# An antibody Fv against a PemK/MazF family toxin

The site on this type II toxin-antitoxin system toxin poses a problem of mixed chemistry. Acidic and basic side chains lie among prolines, alanines and aromatic rings, much of it on loops with exposed backbone. A binder has to cover the nonpolar patches while giving any polar group it buries a partner as good as water.

Target sequence: MKQQDLVWVKLPFSDFSGSKIRPAVIVSNNSYNGQGKNVVVCAVTSKLEPKPYSTTLNQENLSEGALPLKSRIRTDKILQIEKSLVEAPFARINNETFDRLVNEAVKLLKRGKE

Starting Fv: VH: QVQLQQSDAELVKPGASVKISCKASGYDITDYQTHWAKQKPEQGLEWIGYIYLGNGLIKYNEKFKGKATLTADKSSSTAYMQLNSLTSEDSAVYFCKREFNYHWGQGTTLTVSS VL: DIQMTQSPASLSVSVGETVTITCRASENIHKYLAWYQQKQGKSPQLLVYAASYLVDGVPSRFSGSGSGTQYSLKINSLQSEDFGSYYCQHRYANPRTFGGGTRLEIK

Here is the predicted structure of the unmutated complex.
């Protein structure tokens, strides 16, 4: 598993009644990814309403693989996930898209002026 | 350059086992799925399964469970497929390939003959 | 398993003609479809991925299209180097089933 991988992730429902598989981007660096049982991901959604703290994701944003359904990376939905819940990568995002993702995450995390 | 080099053709007797190798160069095999496919003369292609070392995932087409065993060795950069209990139905060309399907091995011809 | 029905099984055409090969999936594969060309004695080569995206270096006379269960590969102005076998494959679910293939022969 590497930073920038697009993966299917098995996530529990918020009520813990079961789980579903959702797409996500691995955002943790490869040192973190190699050293433990976890990776950090941002969730991906097919809901395309413009929202803050997100990045557009379609086929042109990939360096490898396929994503036929236009999507959005949620940089406000950051999750630590055990590797056992992560399936093999089906695509990879390109460096430009990843840099935009990181910039959105920084905007989310910066202290307010107050 | 990315390259997948497969082992030489094999002529074997029914009931034997064989192990086909697929040596990867130009990339880290732990970063990609390695897939295997079977092609019989005049019958087209069948997907066998894949191995992904990033989290130790192995997936099989149910048709090939018990027939094929997929392994890989990071240090030699080589993926392997073992085929057991060979019959004439196993005579085919076998290919390894890297996800996302851009790079294929040259094929290994297996002939099972008494 | 998702079945892929590819047609025609074979086709004999002249250089310069336009060819269309079709694949029908037994259920929606959401454009997770690839097309391959295989020359005799060689391994398959990826031509099209995600139903409609050409691999770099593939001539623009090749085009893929489709959605849902119906997909096509079109070759405009066929060239002598285009003869061989063509396969579709879905990559939506496991097992990643191939179509039966189309043998394209140049007159």
């Amino acid at each position: 598993m590497k930073q920038q991988d697009l993966v299917w992730v098995k996530l529990p429902f918020s009520d813990f009644s079961g789980s579903k598989i959702r797409p996500a981007v691995i955002v943790s660096n490869n040192s973190y990814n190699g050293q433990g049982k976890n990776v950090v991901v941002c969730a991906v959604t097919s809901k395309l309403e413009p929202k803050p703290y997100s990045t557009t994701l379609n086929q042109e944003n990939l360096s490898e693989g396929a994503l036929p359904l236009k999507s959005r990376i949620r940089t406000d939905k950051i999750l630590q996930i055990e590797k056992s819940l992560v399936e093999a990568p089906f695509a990879r995002i390109n460096n430009e898209t990843f840099d935009r993702l990181v910039n959105e995450a920084v905007k989310l995390l910066k202290r307010g002026k107050e | 350059q990315v390259q997948l080099q497969q082992s030489d053709a094999e002529l074997v007797k029914p009931g034997a086992s064989v192990k086909i190798s697929c040596k990867a160069s130009g990339y880290d095999i732990t970063d990609y799925q390695t897939h295997w496919a079977k092609q019989k003369p005049e019958q087209g292609l069948e997907w066998i399964g894949y191995i992904y070392l990033g989290n130790g995932l192995i997936k099989y087409n149910e048709k090939f469970k018990g027939k094929a065993t997929l392994t890989a060795d990071k240090s030699s950069s080589t993926a392997y497929m073992q085929l057991n209990s060979l019959t004439s139905e196993d005579s085919a060309v076998y290919f390894c390939k890297r996800e996302f399907n851009y790079h294929w091995g040259q094929g290994t011809t297996l002939t099972v003959s008494s | 398993d998702i079945q892929m029905t590819q047609s025609p099984a074979s086709l004999s055409v002249s250089v310069g003609e336009t060819v269309t090969i079709t694949c029908r999936a037994s259920e929606n594969i959401h454009k997770y479809l690839a097309w391959y060309q295989q020359k005799q004695g060689k391994s398959p080569q990826l031509l099209v991925y995600a139903a409609s995206y050409l691999v770099d270096g593939v001539p623009s006379r090749f085009s893929g299209s489709g959605s849902g269960t119906q997909y096509s590969l079109k070759i405009n102005s066929l060239q002598s180097e285009d003869f061989g076998s063509y396969y579709c494959q879905h990559r939506y679910a496991n097992p990643r089933t191939f179509g039966g293939g189309t043998r394209l022969e140049i007159k």

All structures here are models, and every verdict on binding comes from calculation rather than experiment. Numbering runs sequentially along each chain and follows no antibody scheme. Binder residues carry VH or VL, and residues without a chain label belong to the target.

## The Pro68 rim and the target's N-terminus

The first variant makes the swap VL A50N in CDR-L2, where the alanine only grazes Gln59, Ala66 and Pro68. It is predicted to impair binding relative to the starting design, which remains the running best. The complex has no reliable model, but a larger, polar amide may sit poorly beside that alanine and proline.

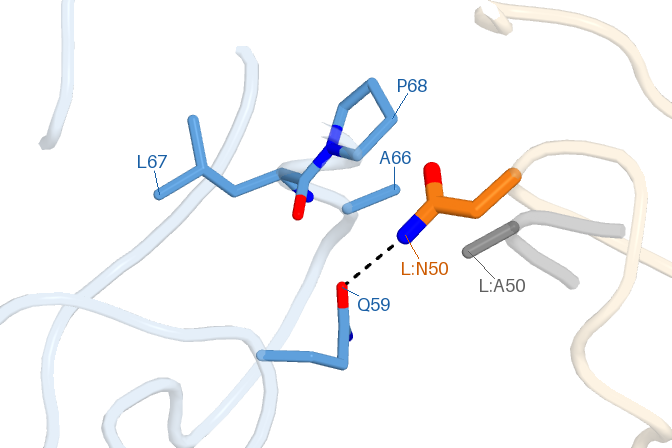
VL A50N near Gln59, Ala66 and Pro68, with the old side chain gray, the new one orange and target residues blue. Only one of the repeated predictions is pictured each time, with dashes for its possible hydrogen bonds; the text counts only contacts that most of the models share.

Next, VH Y52E is paired with VL Y53F. VH Tyr52, in CDR-H2, hydrogen-bonds to the Met1 backbone and lies against Met1, Ala88 and Pro89, while VL Tyr53 rests on Gln59. The pair scores far below the running best, and its placement is uncertain. I suspect the carboxylate, a poor substitute for a ring on a nonpolar patch, though the swaps are not separated.

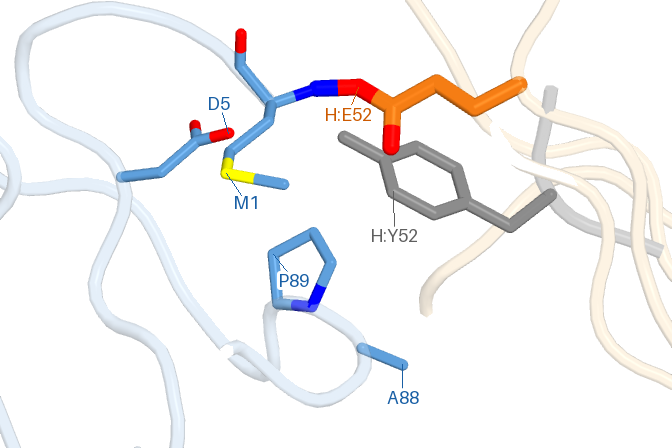
VH Y52E with Met1, Ala88 and Pro89.

VH Y52R puts the opposite charge at that position and comes with VH Y32W. In CDR-H1, VH Tyr32 hydrogen-bonds to Glu64 and packs against it and Arg92. This is computed to be strongly unfavorable, with no dependable pose. Both tyrosines give up a ring and hydroxyl in a particular geometry, and either loss could be responsible.

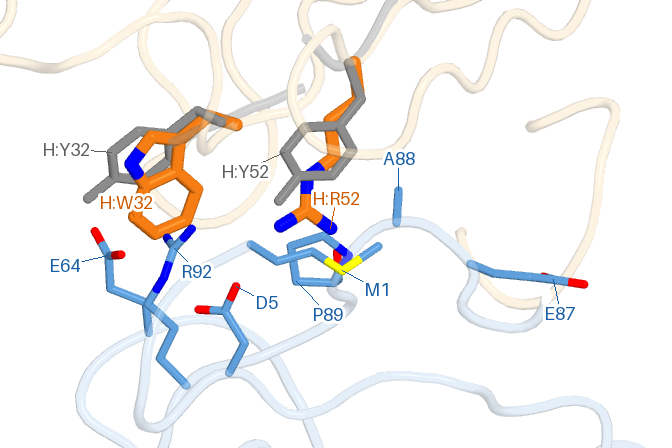
VH Y52R and VH Y32W on the earlier design's pose, with Met1, Glu64, Pro89 and Arg92.

Another variant combines VH Y32L, VH N55S, VH F100D and VL K31R. Besides VH Tyr32, it replaces VH Asn55, which touches Met1 and bonds to the Val86 backbone, and VL Lys31, which leans on Pro68. VH Phe100 in CDR-H3 spans Glu64, Gly65, Phe90, Ala91 and Arg92. Binding is predicted to be badly impaired. No trustworthy pose emerges, but an aspartate near Glu64 and Phe90 is one plausible liability.

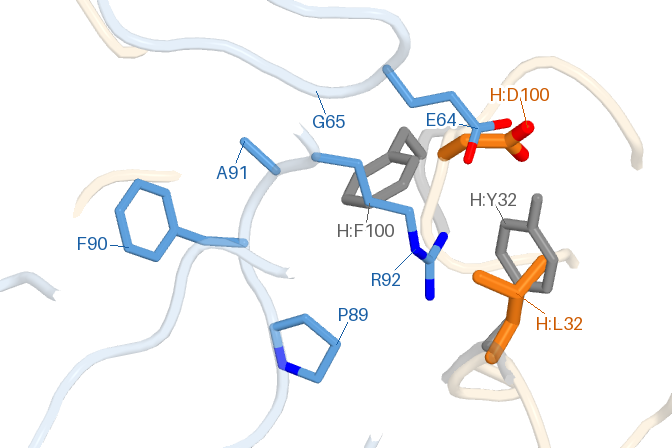
VH F100D and VH Y32L on the earlier design's pose, with Glu64, Phe90 and Arg92.

Then come VH D31W, Y32F, Y52F and L57I. VH Asp31 forms a salt bridge with Lys2 and a backbone hydrogen bond to Arg92, VH Leu57 lies on Glu87, and both tyrosines bond through their hydroxyls. The variant falls far below the running best and cannot be placed with confidence. Both rings survive, so the missing hydroxyls and charge pair may matter, as may the tryptophan's bulk.

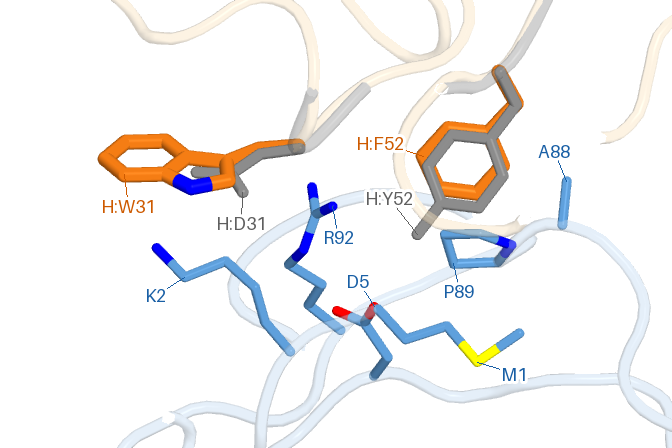
VH D31W and VH Y52F on the earlier design's pose, with Met1, Lys2, Pro89 and Arg92.

VL A50Q returns to the alanine that skims Gln59, Ala66 and Pro68. Glutamine is computed to be very unfavorable, again without a settled pose. With both amides losing, the simplest reading is that there is little room here for a larger polar group.

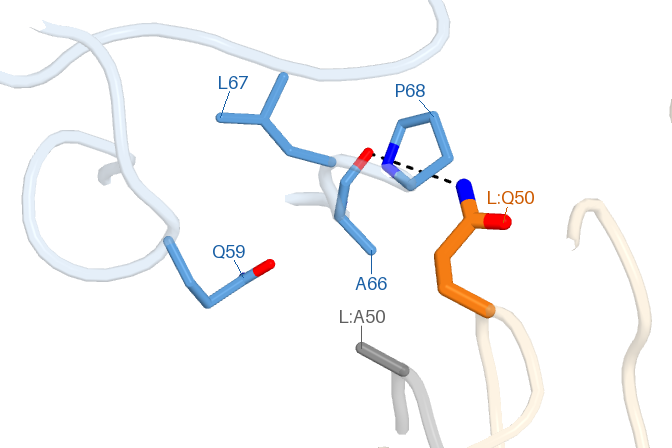
VL A50Q beside Gln59, Ala66, Leu67 and Pro68.

## Around Glu64 and Gly65

VH R98N replaces the CDR-H3 arginine that forms a salt bridge with Glu64. This single swap is predicted to impair binding severely. Although the geometry is unresolved, asparagine is short and neutral and probably leaves that carboxylate without a counter-charge.

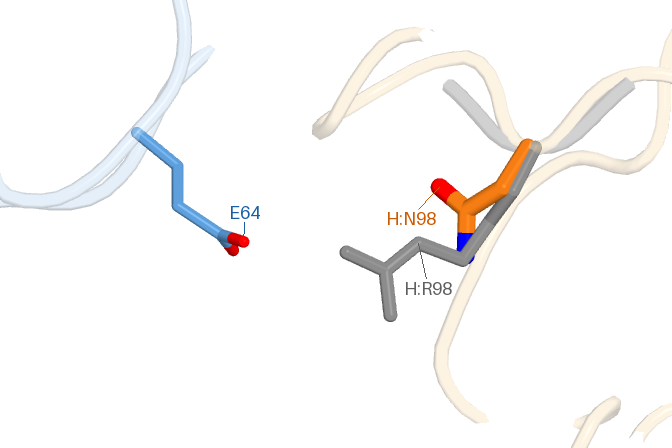
VH R98N on the earlier design's pose, with Glu64.

In the framework, VL Y49R changes a tyrosine that brushes Gln59, Gly65 and Ala66. It scores far below the running best and yields no credible pose. Such light contacts do not explain the loss, though the ring may help support the neighboring binder loops.

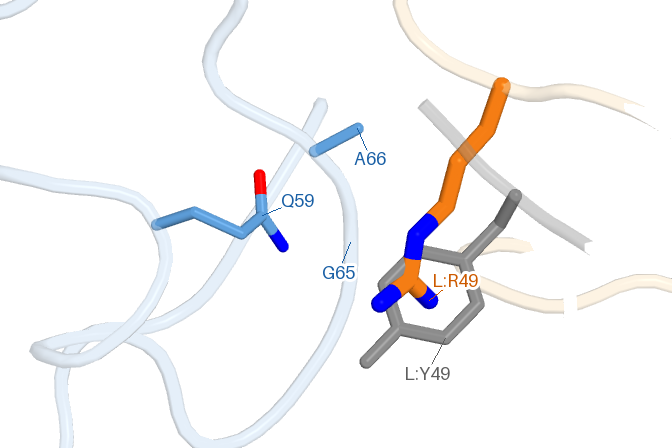
VL Y49R with Gln59, Gly65 and Ala66.

VH Y50F and VH F100H alter the tyrosine lying on Ala88 and the phenylalanine reaching from Glu64 to Arg92. Together they are computed to be strongly unfavorable, and the placement is unreliable. Histidine may be too polar for the surface around Phe90, but the deleted hydroxyl could also contribute.

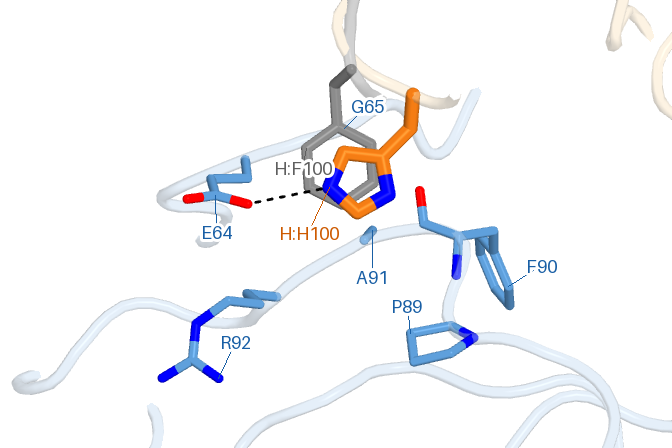
VH F100H with Glu64, Gly65, Phe90, Ala91 and Arg92.

The following variant carries VH D31K, VH Y52I, VH G54L and VL Y49F. It changes the partner of Lys2, the ring on Met1 and Pro89, a glycine just reaching Met1, and the tyrosine near Ala66. A large loss of binding is predicted, with no convincing pose. A lysine facing Lys2 would turn attraction into repulsion, although any of the swaps may share the blame. The starting design is still the running best.

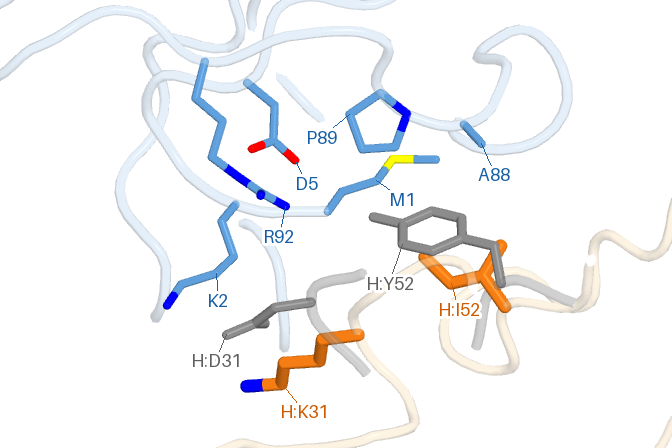
VH D31K and VH Y52I on the earlier design's pose, with Met1, Lys2, Pro89 and Arg92.

## CDR-L3 and the loop from Val86 to Pro89

VL P95R changes a CDR-L3 proline that has no persistent contact with the target. The swap is predicted to improve binding, and this variant becomes the running best. The arginine makes no lasting contact either, but VH Lys59 gains a salt bridge with Glu87, and VL Tyr32 now packs against Trp8 and Phe90. The effect is presumably indirect: removing the proline may let the loop, and with it the Fv, settle differently.

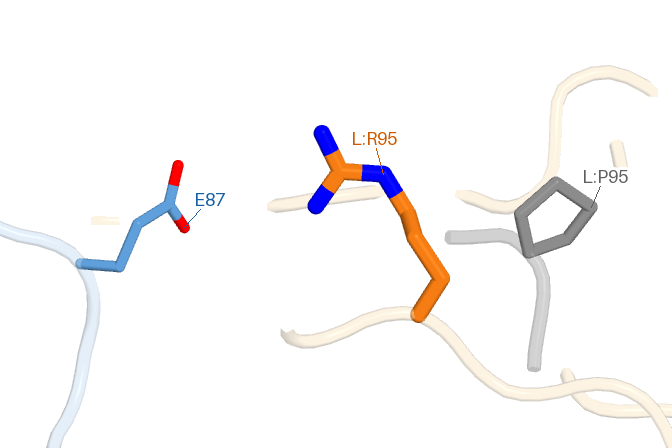
VL P95R near Glu87, with the old binder laid onto the new pose.

On that background, VH Y52P and VH N55D replace the two CDR-H2 residues that lie on Met1 and bond to the backbones of Met1 and Val86. The variant scores below the running best. The proline hardly reaches Met1, and the aspartate bonds to it only backbone to backbone. VH Gln33 also loses Ala88 and Pro89, and VH Leu57 loses Glu87, which suggests that this whole edge loosens.

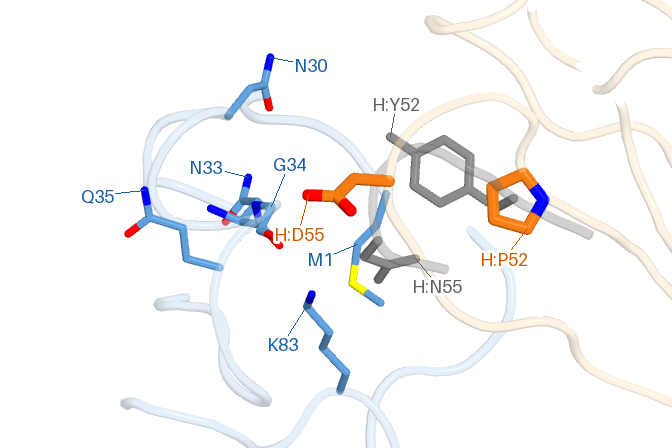
VH N55D and VH Y52P with Met1, Asn33 and Lys83, the old binder laid onto the new pose.

VH L57E and VL Y53K put charges in place of the leucine on Glu87 and the tyrosine on Gln59. The pair is computed to be favorable and is carried forward. VH Glu57 still packs against Glu87, despite the like charge, and adds a hydrogen bond to the Ala88 backbone. VL Asn94 shifts its hydrogen bond from Glu87 to that backbone too, while VL Lys53 has no stable contact in this model. The backbone bonds may outweigh a repulsion that nearby VH Lys59 could soften, but neither swap is tested alone.

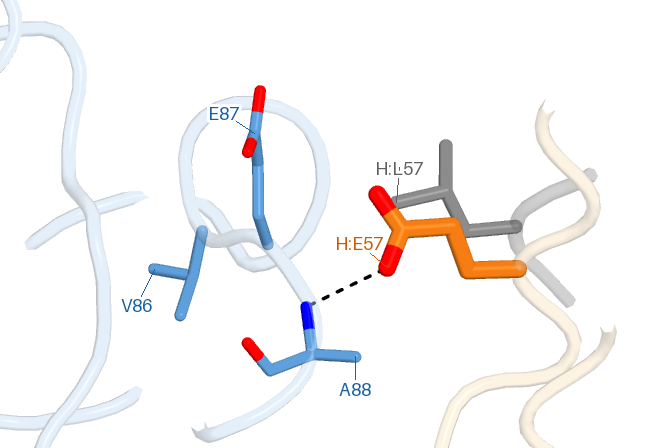
VH L57E with Val86, Glu87 and Ala88.

VH Q33S shortens a CDR-H1 glutamine that packs on Ala88 and hydrogen-bonds to the Pro89 backbone. It is predicted to impair binding and is not kept. Serine scarcely reaches Ala88, and VL His30 loses Leu69. VH Asp31, VH Tyr32 and VH Arg98 pick up contacts with Lys2, Arg92 and Glu64 respectively, apparently too little to compensate.

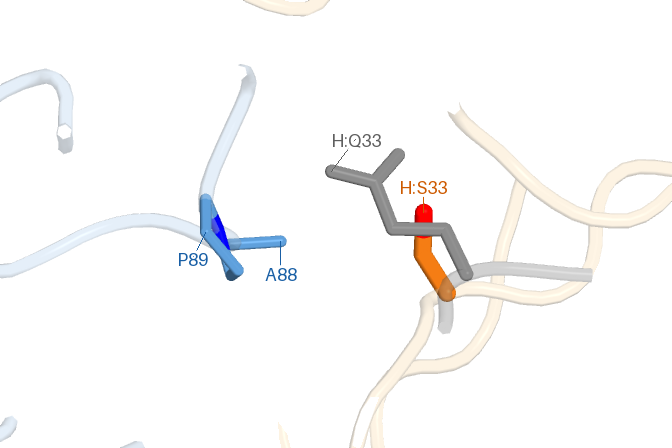
VH Q33S with Ala88 and Pro89.

## The surface around Trp8 and Phe90, and its edges

VH F100P arrives with VL K31G, A93E and R96F. In the running best, VH Phe100 covers Glu64, Gly65 and Pro89 through Arg92. VL Lys31 touches Pro68 and Leu69, VL Ala93 touches Trp8 and Ile21, and VL Arg96 has no regular target contact. The combination scores above the running best and replaces it.

The proline packs only on Phe90, the glycine just skims Pro68, the glutamate retains Trp8 and Ile21, and the new phenylalanine stays off the target. VH Asn101 now hydrogen-bonds to Glu64 and the Gly65 backbone, VH Asp31 gains packing on Lys2, and VH Gly54 loses a backbone bond to Met1. A reshaped CDR-H3 may be responsible, though no single swap can be credited. In this setting, at least, VH position 100 needs no aromatic ring.

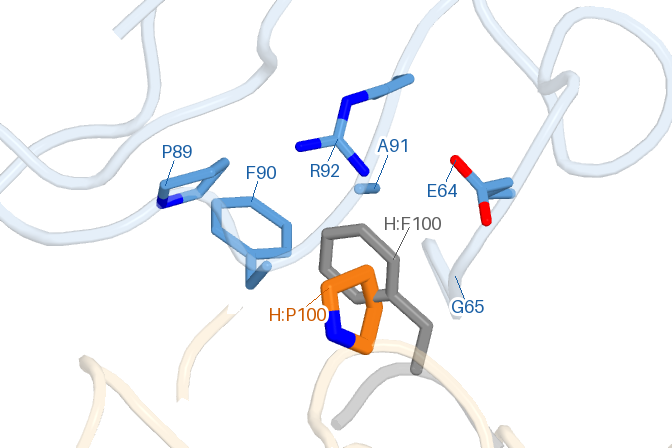
VH F100P with Glu64, Gly65 and Pro89 through Arg92.

VH Q33S now appears with VL Y92F. The glutamine still holds Ala88 and the Pro89 backbone, and the CDR-L3 tyrosine lies against Trp8. This variant is predicted to improve binding and becomes the running best. Serine again makes little contact and the phenylalanine stays on Trp8, while VH Asn55 gains a bond to the Lys83 backbone and VH Pro100 reaches Ala91. Since serine alone lost earlier, either the more hydrophobic ring pays for it or the changed surroundings accommodate it better.

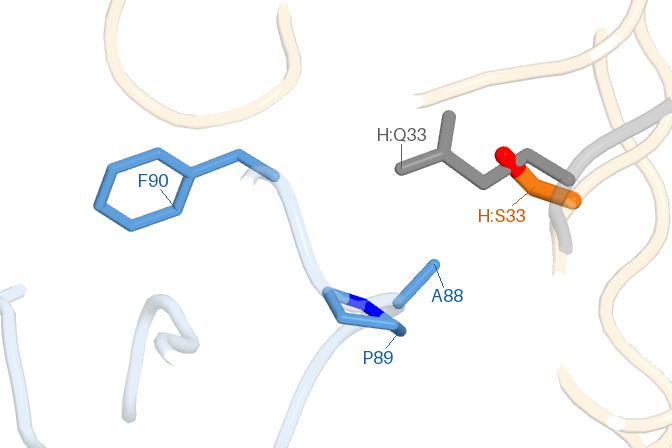
VH Q33S with Ala88, Pro89 and Phe90.

VH E57N and VL H30D replace the glutamate that lies on Glu87 and bonds to the Ala88 backbone, and the histidine on Leu69. The variant scores about level with the running best, which is retained. The asparagine only brushes Ser84, Val86 and Glu87, and the aspartate keeps Leu69. VL Asn94 moves back from the Ala88 backbone to Glu87, and VH Pro100 loses Ala91. Relief of the repulsion may roughly cancel the lost contacts.

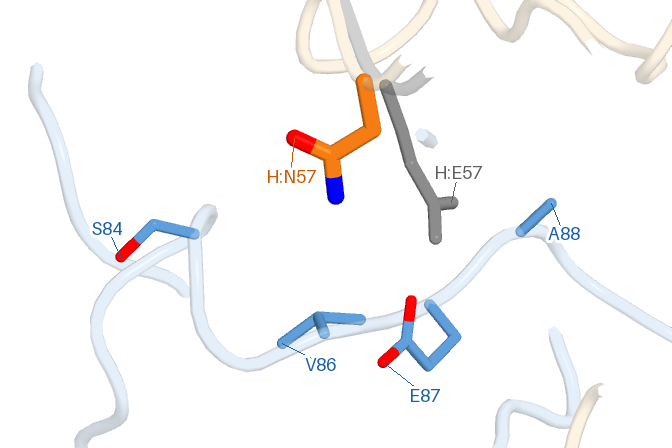
VH E57N with Ser84, Val86, Glu87 and Ala88.

## What the site asks of a binder

The best design overall carries VH Q33S, L57E and F100P with VL K31G, Y53K, Y92F, A93E, P95R and R96F. It scores far above the start, and its interface is modelled with confidence.

Final Fv: VH: QVQLQQSDAELVKPGASVKISCKASGYDITDYSTHWAKQKPEQGLEWIGYIYLGNGEIKYNEKFKGKATLTADKSSSTAYMQLNSLTSEDSAVYFCKREPNYHWGQGTTLTVSS VL: DIQMTQSPASLSVSVGETVTITCRASENIHGYLAWYQQKQGKSPQLLVYAASKLVDGVPSRFSGSGSGTQYSLKINSLQSEDFGSYYCQHRFENRFTFGGGTRLEIK

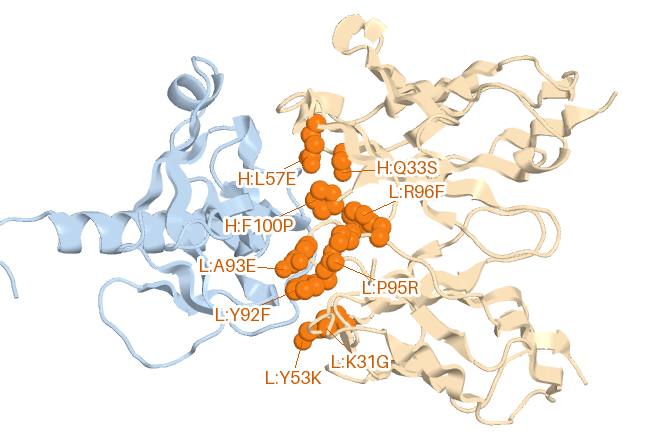
The final complex, with the target pale blue, the binder pale orange and side chains that differ from the start as orange spheres.

The predictions favor complementary charges at VH Asp31 for Lys2, VH Arg98 for Glu64 and VH Lys59 for Glu87, though only the arginine is probed alone. They also favor tyrosines that both pack and hydrogen-bond, with VH Tyr32 on Glu64 and VH Tyr52 on Met1, Ala88 and Pro89. Every variant replacing either one scores lower, always in company with other swaps.

The nonpolar surface is covered by rings: VL Tyr32 and VL Phe92 on Trp8, VH Pro100 on Phe90 and Ala91, and VH Tyr50 on Ala88. Exposed target backbone takes hydrogen bonds from polar residues at VH Asn55, VH Glu57 and VL Asn94, although VH position 57 seems tolerant. Arginine is preferred over proline at VL position 95, probably for its effect on the loop.

The models argue against amides at VL position 50, arginine at VL position 49 and a short neutral residue at VH position 98. With less certainty, they disfavor aspartate or histidine at VH position 100 and a positive charge facing Lys2. Serine at VH position 33 is supported only together with the other swaps in the final design.